How does a binder grip a helical surface where greasy side chains lie among charged and polar ones? That is the problem posed by this site on a GSKIP domain-containing protein from Cryptosporidium. All structures here, and all verdicts on whether binding rises, falls or holds, are computed rather than measured.

Target sequence: MKELVNIVEVLKTDYTDIVKDVKIIQETHNYINLIAYIKRDDCIEKFVLTLDSRGFKILKGKLDNLEGEIYESIESLLQTITPNNWIKYIEDFLRKIVN

Starting minibinder, 94 residues: NEEEEEQEKEIKKLIEKIIKLLKKLRKIFKNGGESSGDIKKILKLLKKAMKYLKKIIDILKKMDKTEKNEKKLKQIEKVFKILENFHKHLEKKQ

From binder helix 1, Ile15, Ile18, Ile19 and Leu22 cover a strip including target Ile87, Ile90, Leu94 and Val98, while binder Arg26 forms a salt bridge with target Glu91. Binder helix 3 runs from target Ile97 past Phe93 and Trp86 to Gln79. Each mutant is compared with the parent sequence, meaning the best design so far. Residues belong to the binder unless marked as the target's.

Ile82 touches target Glu75 and Trp86, while Glu84 and Leu90 have no lasting target contact. Should Ile82Leu + Glu84Asp + Leu90Tyr be avoided?

No, it boosts predicted binding and becomes the parent sequence. Leu82 additionally reaches target Ile90, and Phe86 gains target Pro83 and Ile87. Leucine branches farther from the backbone and may fit this hydrophobic patch better, though no mutation can be credited alone.

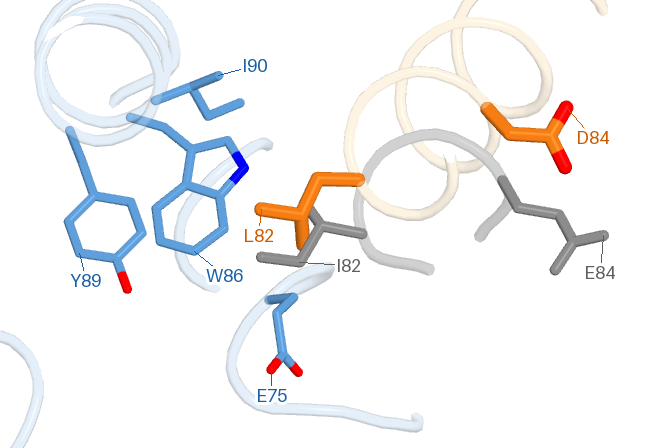
Ile82Leu + Glu84Asp, with old side chains gray, new ones orange, and target Glu75, Trp86, Tyr89 and Ile90 blue. Only one of the repeated predictions is pictured each time, with dashes for its possible hydrogen bonds; a bond that most other predictions lack is treated as absent in the text.

Leu22 rests against target Ile87 and Glu91, Asn85 grazes target Gln79, and Tyr90 has no steady partner. Does Leu22Val + Asn85Lys + Tyr90Asn hold the target more firmly than the parent sequence?

No, less firmly in the prediction. Val22 loses target Ile87, while Lys85 forms a salt bridge with target Glu75. The new charge pair may not repay the lost hydrophobic contact.

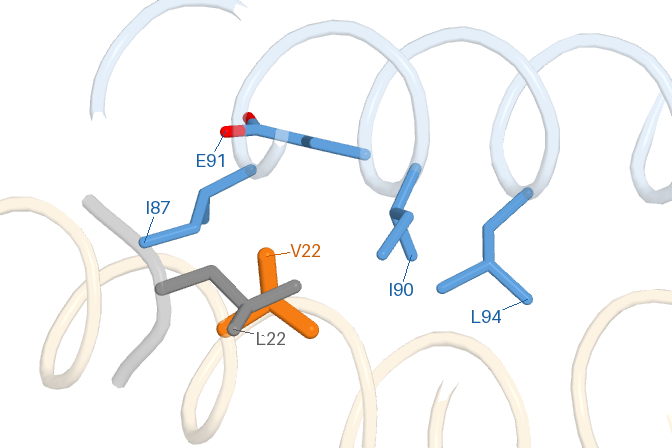
Leu22Val with target Ile87, Ile90, Glu91 and Leu94.

Arg26 lies along target Asn84, Ile87 and Lys88 and pairs with target Glu91. Phe86 covers target Gln79, Pro83 and Ile87, and Tyr90 is unengaged. Should Arg26Met + Phe86Thr + Tyr90Thr be considered a gain-of-binding mutant?

No, predicted binding is about the same, so the parent sequence stays. Met26 keeps the packing without the salt bridge, and Thr86 hydrogen-bonds to target Gln79 and Trp86, perhaps offsetting the losses.

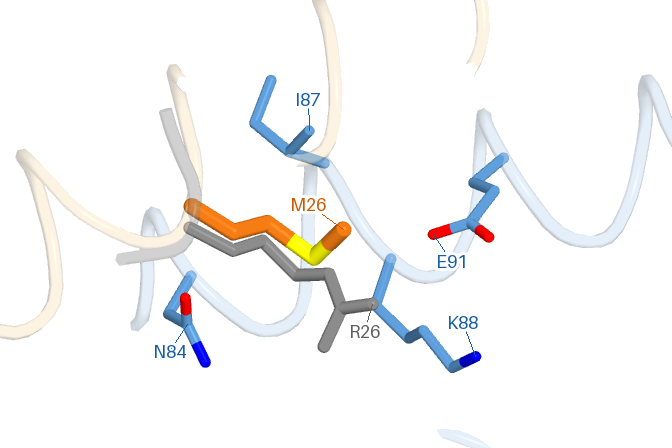
Arg26Met with target Asn84, Ile87, Lys88 and Glu91.

Ile19 meets target Leu94 and Arg95, His89 brushes target Gln79 and Thr80, and Asp84 has no steady partner. Weaker or stronger: the binder with Ile19Phe + Asp84Glu + His89Lys?

Neither, as modelled, and it is not kept. Phe19 adds target Glu91 and Lys89 hydrogen-bonds to target Thr80, but Arg26 and Lys30 leave target Asn84. Gains and losses may cancel.

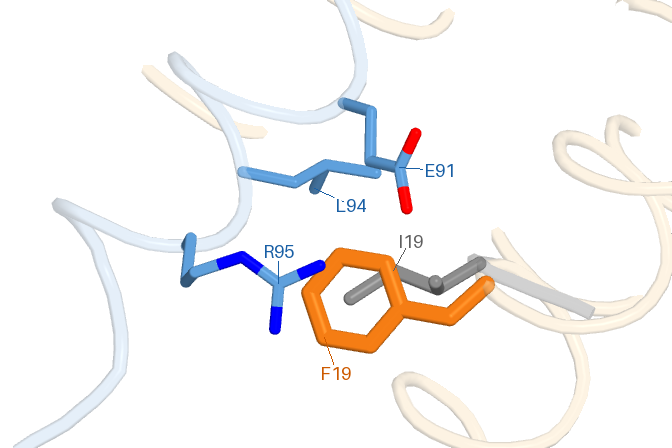
Ile19Phe with target Glu91, Leu94 and Arg95.

Lys12 touches target Val98, Phe86 covers target Gln79, Pro83 and Ile87, and Asn31 makes no lasting contact. Is Lys12Ala + Asn31Gly + Phe86Glu a gain-of-affinity mutant?

No, computed affinity is essentially unchanged, and the parent sequence stays. Ala12 scarcely reaches target Val98. Glu86 keeps target Gln79 and hydrogen-bonds to target Trp86, which may compensate for the missing ring.

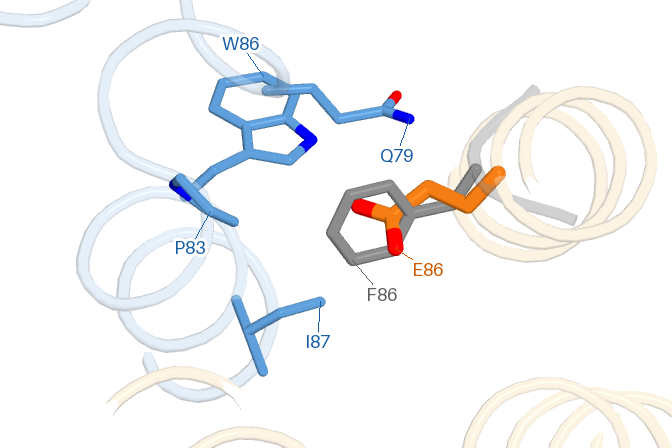
Phe86Glu with target Gln79, Pro83, Trp86 and Ile87.

Ile18 contacts target Leu94, Phe29 spans target Pro83, Asn84 and Ile87, and Ile76 meets target Ile97. Should Ile18Val + Phe29Leu + Ile76Val be avoided?

No, predicted binding improves, and this becomes the parent sequence. Val18 keeps target Leu94, Leu29 keeps target Pro83 and Asn84, and Val76 only skims target Ile97. Meanwhile Ile15 gains target Ile97 and His89 gains target Thr80. Together, the smaller side chains may let the helices settle better.

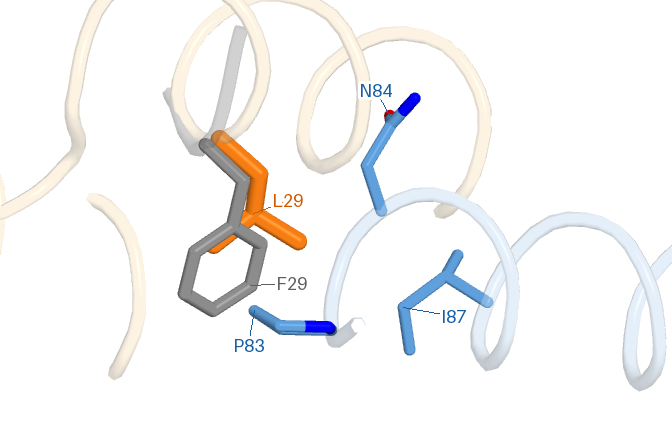
Phe29Leu with target Pro83, Asn84 and Ile87.

Phe86 now covers target Gln79, Pro83, Trp86 and Ile87, His89 touches target Thr80, and Lys41 on helix 2 is unengaged. Does Lys41Glu + Phe86Glu + His89Lys hold the target more firmly?

No, it is expected to bind less firmly. Glu86 hydrogen-bonds to target Gln79 and Trp86 but loses target Pro83, and Lys89 shifts to target Gln79. Both mutations appeared in neutral mutants, so their combination, the changed parent sequence or Lys41Glu could be responsible.

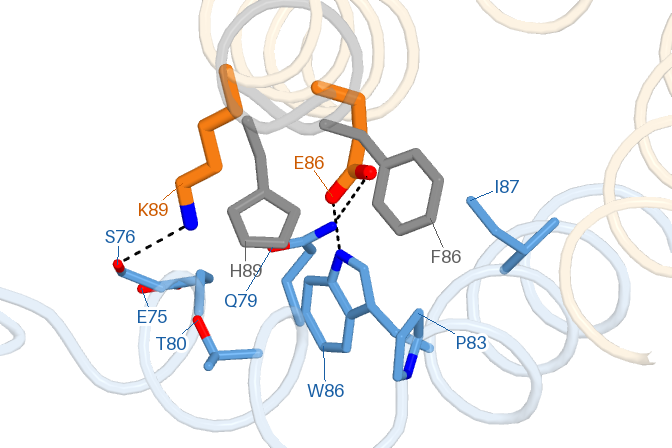
Phe86Glu + His89Lys with target Glu75, Ser76, Gln79, Thr80, Pro83, Trp86 and Ile87.

Arg26 contacts target Asn84, Ile87, Lys88 and Glu91, His89 meets target Thr80, and Ile28 has no steady partner. Does Arg26Asn + Ile28Val + His89Leu count as a gain-of-binding mutant?

No, the prediction is neutral, and it is set aside. Asn26 retains only target Asn84, hydrogen-bonding to its backbone. Leu89 moves to target Gln79, and Leu22 gains target Ile90. Again the arginine's salt bridge appears replaceable.

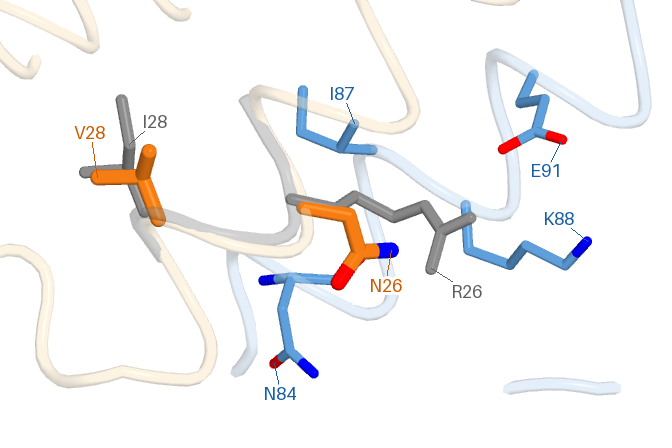
Arg26Asn + Ile28Val with target Asn84, Ile87, Lys88 and Glu91.

Ile19 touches target Leu94 and Arg95, Gln75 lies on target Phe93 and Ile97, and Leu82 nestles against target Glu75, Trp86 and Ile90. Weaker or stronger: the binder with Ile19Val + Gln75Lys + Leu82Asp?

Weaker, by prediction. Lys75 keeps the same partners, but Val19 trades target Leu94 for target Glu91, and Asp82 loses target Ile90 while sitting near target Glu75. Repulsion between the acids and thinner hydrophobic cover are plausible causes.

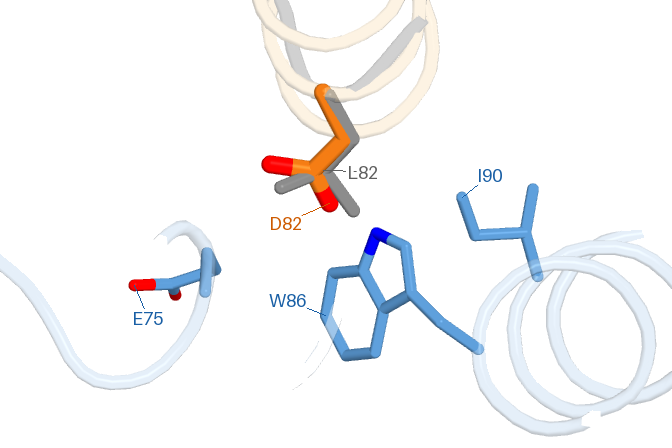
Leu82Asp with target Glu75, Trp86 and Ile90.

Lys12 touches target Val98, Lys72 grazes target Ile97, and Gln75 lies on target Phe93 and Ile97. Is Lys12Phe + Lys72Tyr + Gln75Asn a gain-of-affinity mutant?

No, modelled affinity is about level, and the parent sequence stays. Phe12 and Asn75 keep the old partners, and Tyr72 settles onto target Ile97 as Ile15 leaves it. This may simply exchange one contact for another.

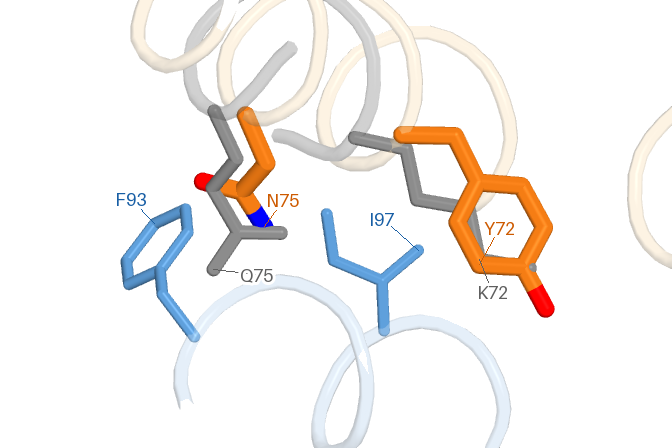
Lys72Tyr + Gln75Asn with target Phe93 and Ile97.

Ile15 covers target Leu94, Ile97 and Val98, Arg26 spans target Asn84, Ile87, Lys88 and Glu91, and Lys78 brushes target Tyr89 and Phe93. Should Ile15Thr + Arg26His + Lys78Gly be avoided?

Yes, predicted binding drops. Thr15 loses target Ile97, His26 keeps only target Asn84, and Gly78 has no steady partner. Ile19 and Leu22 also slip off target Leu94 and Ile87, respectively. A polar threonine and a helix-weakening glycine may both loosen the hydrophobic interface.

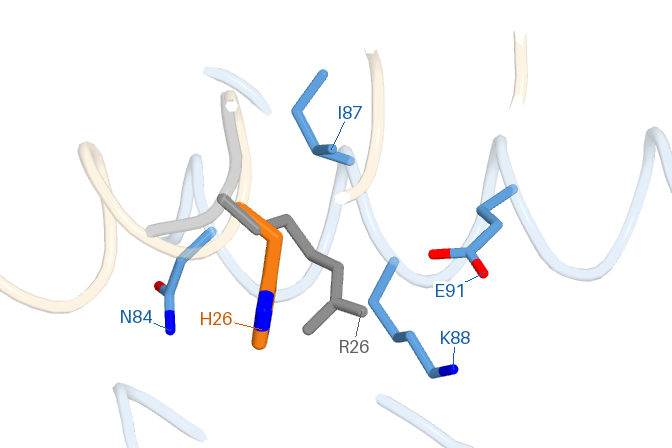
Arg26His with target Asn84, Ile87, Lys88 and Glu91.

Ile19 meets target Leu94 and Arg95, Leu25 rests on target Ile87, and Leu29 touches target Pro83 and Asn84. Does Ile19Leu + Leu25Lys + Leu29Ile leave the target bound more firmly?

No, far less firmly in the model. Leu19 adds target Glu91, and Ile29 keeps only target Pro83. Lys25 hydrogen-bonds to target Gln79 and stays on target Ile87, which Leu22 loses. Placing a charge against that greasy side chain may cost more than the hydrogen bond returns.

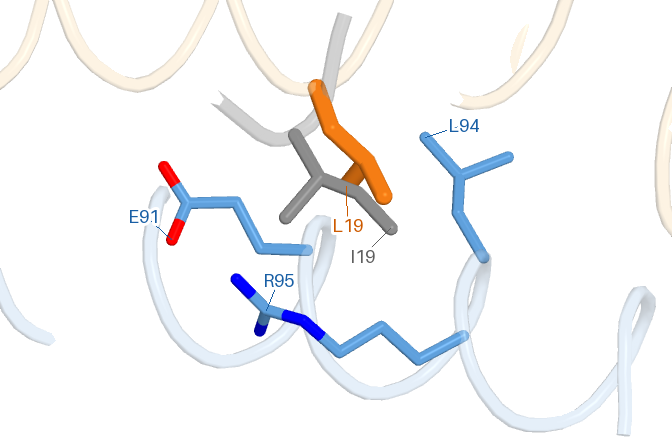
Ile19Leu with target Glu91, Leu94 and Arg95.

Lys12 contacts target Val98, Leu29 sits on target Pro83 and Asn84, and Lys72 skims target Ile97. Should Lys12Arg + Leu29Met + Lys72Thr be considered a gain-of-binding mutant?

No, it is predicted to lose binding. Arg12 and Thr72 keep the old contacts, Met29 swaps target Asn84 for target Ile87, and His89 leaves target Thr80. These modest shifts do not clearly explain the result.

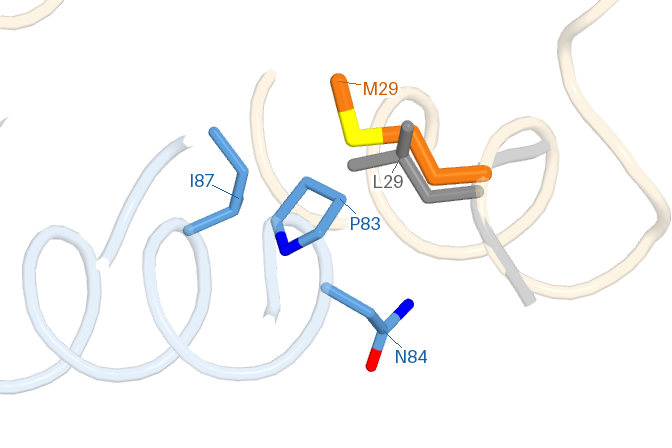
Leu29Met with target Pro83, Asn84 and Ile87.

Arg26 spans target Asn84, Ile87, Lys88 and Glu91, Leu83 presses on target Ile90, and Tyr90 grazes target Pro83. Weaker or stronger: the binder with Arg26Met + Leu83Gln + Tyr90Leu?

Much weaker, as computed. Met26 keeps only target Ile87, Gln83 hardly reaches target Ile90, Leu90 is unengaged, and Phe86 loses target Pro83 and Trp86. Since Arg26Met appeared in a neutral mutant, suspicion falls on the polar glutamine at a hydrophobic contact, although it is not tested alone.

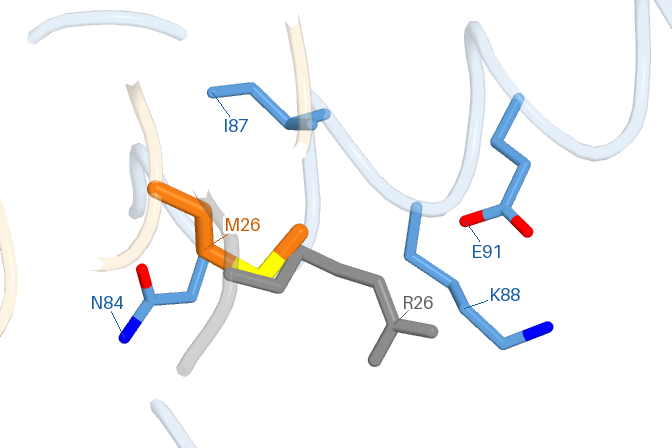
Arg26Met with target Asn84, Ile87, Lys88 and Glu91.

Ile15 covers target Leu94, Ile97 and Val98, Phe86 covers target Gln79, Pro83, Trp86 and Ile87, and Asp58 on helix 2 is unengaged. Is Ile15Leu + Asp58Lys + Phe86Leu a gain-of-affinity mutant?

No, predicted affinity holds roughly steady, and it is not kept. Leu15 retains target Ile97 and Val98, Leu86 retains target Gln79 and Trp86, and Leu22 gains target Ile90. The leucines seem to preserve enough nonpolar cover.

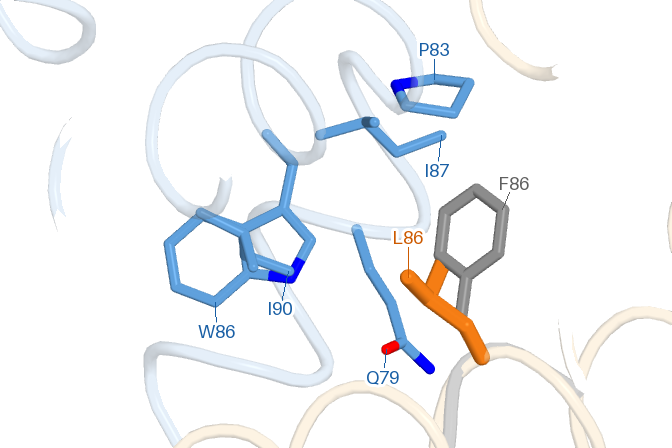
Phe86Leu with target Gln79, Pro83, Trp86, Ile87 and Ile90.

Ile19 meets target Leu94 and Arg95, and Leu22 meets target Ile87 and Glu91. Lys23 has a backbone hydrogen bond with target Glu91 and lies near positively charged target Arg95. Should Ile19Met + Leu22Lys + Lys23His be avoided?

Yes, predicted binding drops sharply. Met19 adds target Glu91 and Lys22 forms a salt bridge with it, but His23 disengages and Ile15 loses target Leu94. Stripping water from a lysine beside target Ile87 probably costs more than the bridge supplies.

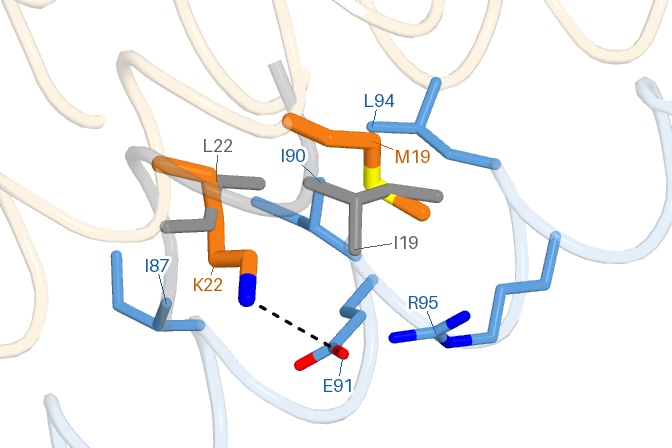
Ile19Met + Leu22Lys with target Ile87, Ile90, Glu91, Leu94 and Arg95.

Ile15 covers target Leu94, Ile97 and Val98, Lys23 hydrogen-bonds with target Glu91, and Leu53 on helix 2 just reaches target Leu94. Does Ile15Leu + Lys23Gly + Leu53Asn hold the target more firmly?

No, less firmly by prediction. Leu15 and Asn53 lose target Leu94, and Gly23 loses the hydrogen bond. Ile15Leu was tolerated earlier, so the glycine and asparagine are likelier causes, perhaps by unsettling the binder's fold.

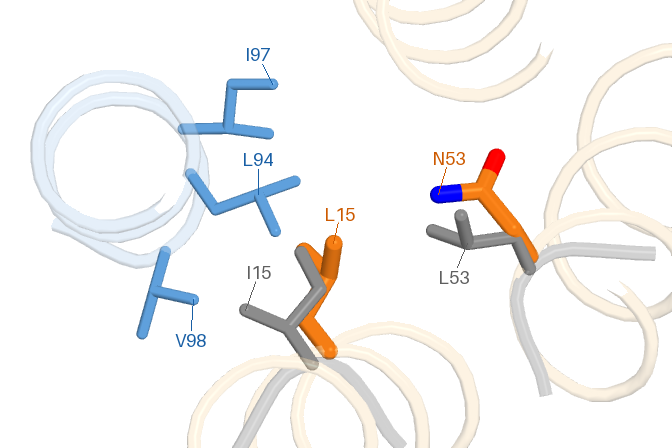
Ile15Leu + Leu53Asn with target Leu94, Ile97 and Val98.

Lys23 sits by target Glu91 and Arg95, Leu29 touches target Pro83 and Asn84, and Gln75 lies on target Phe93 and Ile97. Should Lys23His + Leu29Ser + Gln75Phe be considered a gain-of-binding mutant?

No, it shows a large predicted loss. His23 hydrogen-bonds to target Glu91 and Arg95, and Phe75 keeps the old partners, but Ser29 makes only glancing contacts and Leu25 leaves target Ile87. Serine may be too small and polar to cover this end of the site.

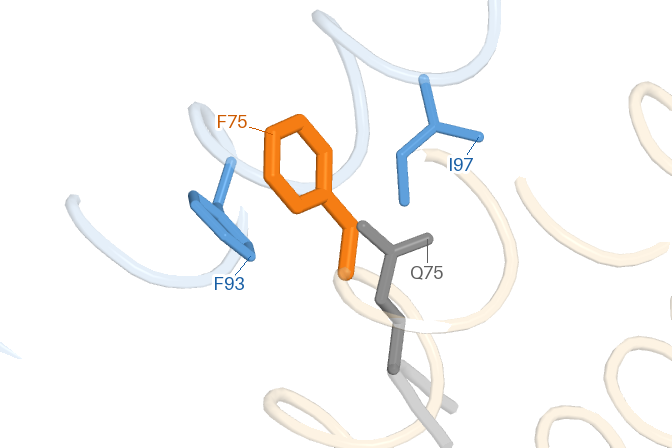
Gln75Phe with target Phe93 and Ile97.

The best design combines Ile82Leu + Glu84Asp + Leu90Tyr with Ile18Val + Phe29Leu + Ile76Val. It is predicted to bind far better than the start, and its interface is modelled with confidence.

Final sequence: NEEEEEQEKEIKKLIEKVIKLLKKLRKILKNGGESSGDIKKILKLLKKAMKYLKKIIDILKKMDKTEKNEKKLKQVEKVFKLLDNFHKHYEKKQ

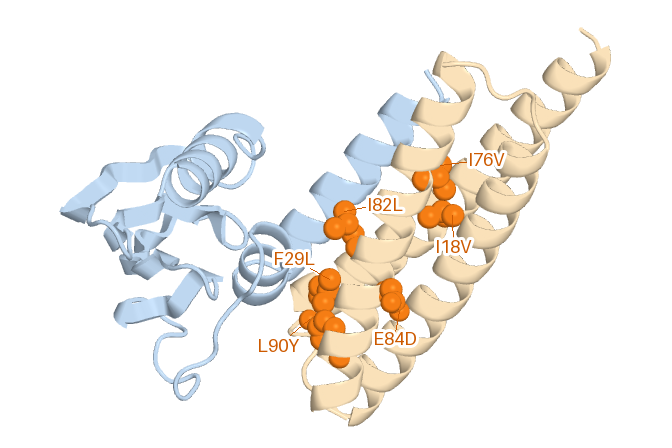
The final complex, with the target pale blue, the binder pale orange and side chains that differ from the start as orange spheres.

The predictions favor continuous hydrophobic cover from medium-sized side chains, though each positional preference is inferred from mutations made in groups. On helix 1, Ile15, Val18 and Ile19 surround target Leu94, Leu22 and Leu25 cover target Ile87, and Leu29 caps target Pro83. On helix 3, Val79 meets target Phe93 and Leu94, while Leu82 and Leu83 hold target Ile90.

Binder positions 26 and 86 look more permissive. Arginine and phenylalanine serve well there, but some nonpolar or hydrogen-bonding replacements appear in mutants with similar predicted binding. Mutants adding aromatic rings at binder positions 12, 19 or 72 show no predicted gain.

The predictions disfavor charged or polar side chains at binder positions 15, 22, 25, 29, 82 and 83, a shorter side chain at 22, and possibly glycine at 23 or 78. New salt bridges and hydrogen bonds do not rescue the mutants that disturb these hydrophobic positions, so the predictions favor covering the greasy strip first and keeping polar groups at its edges.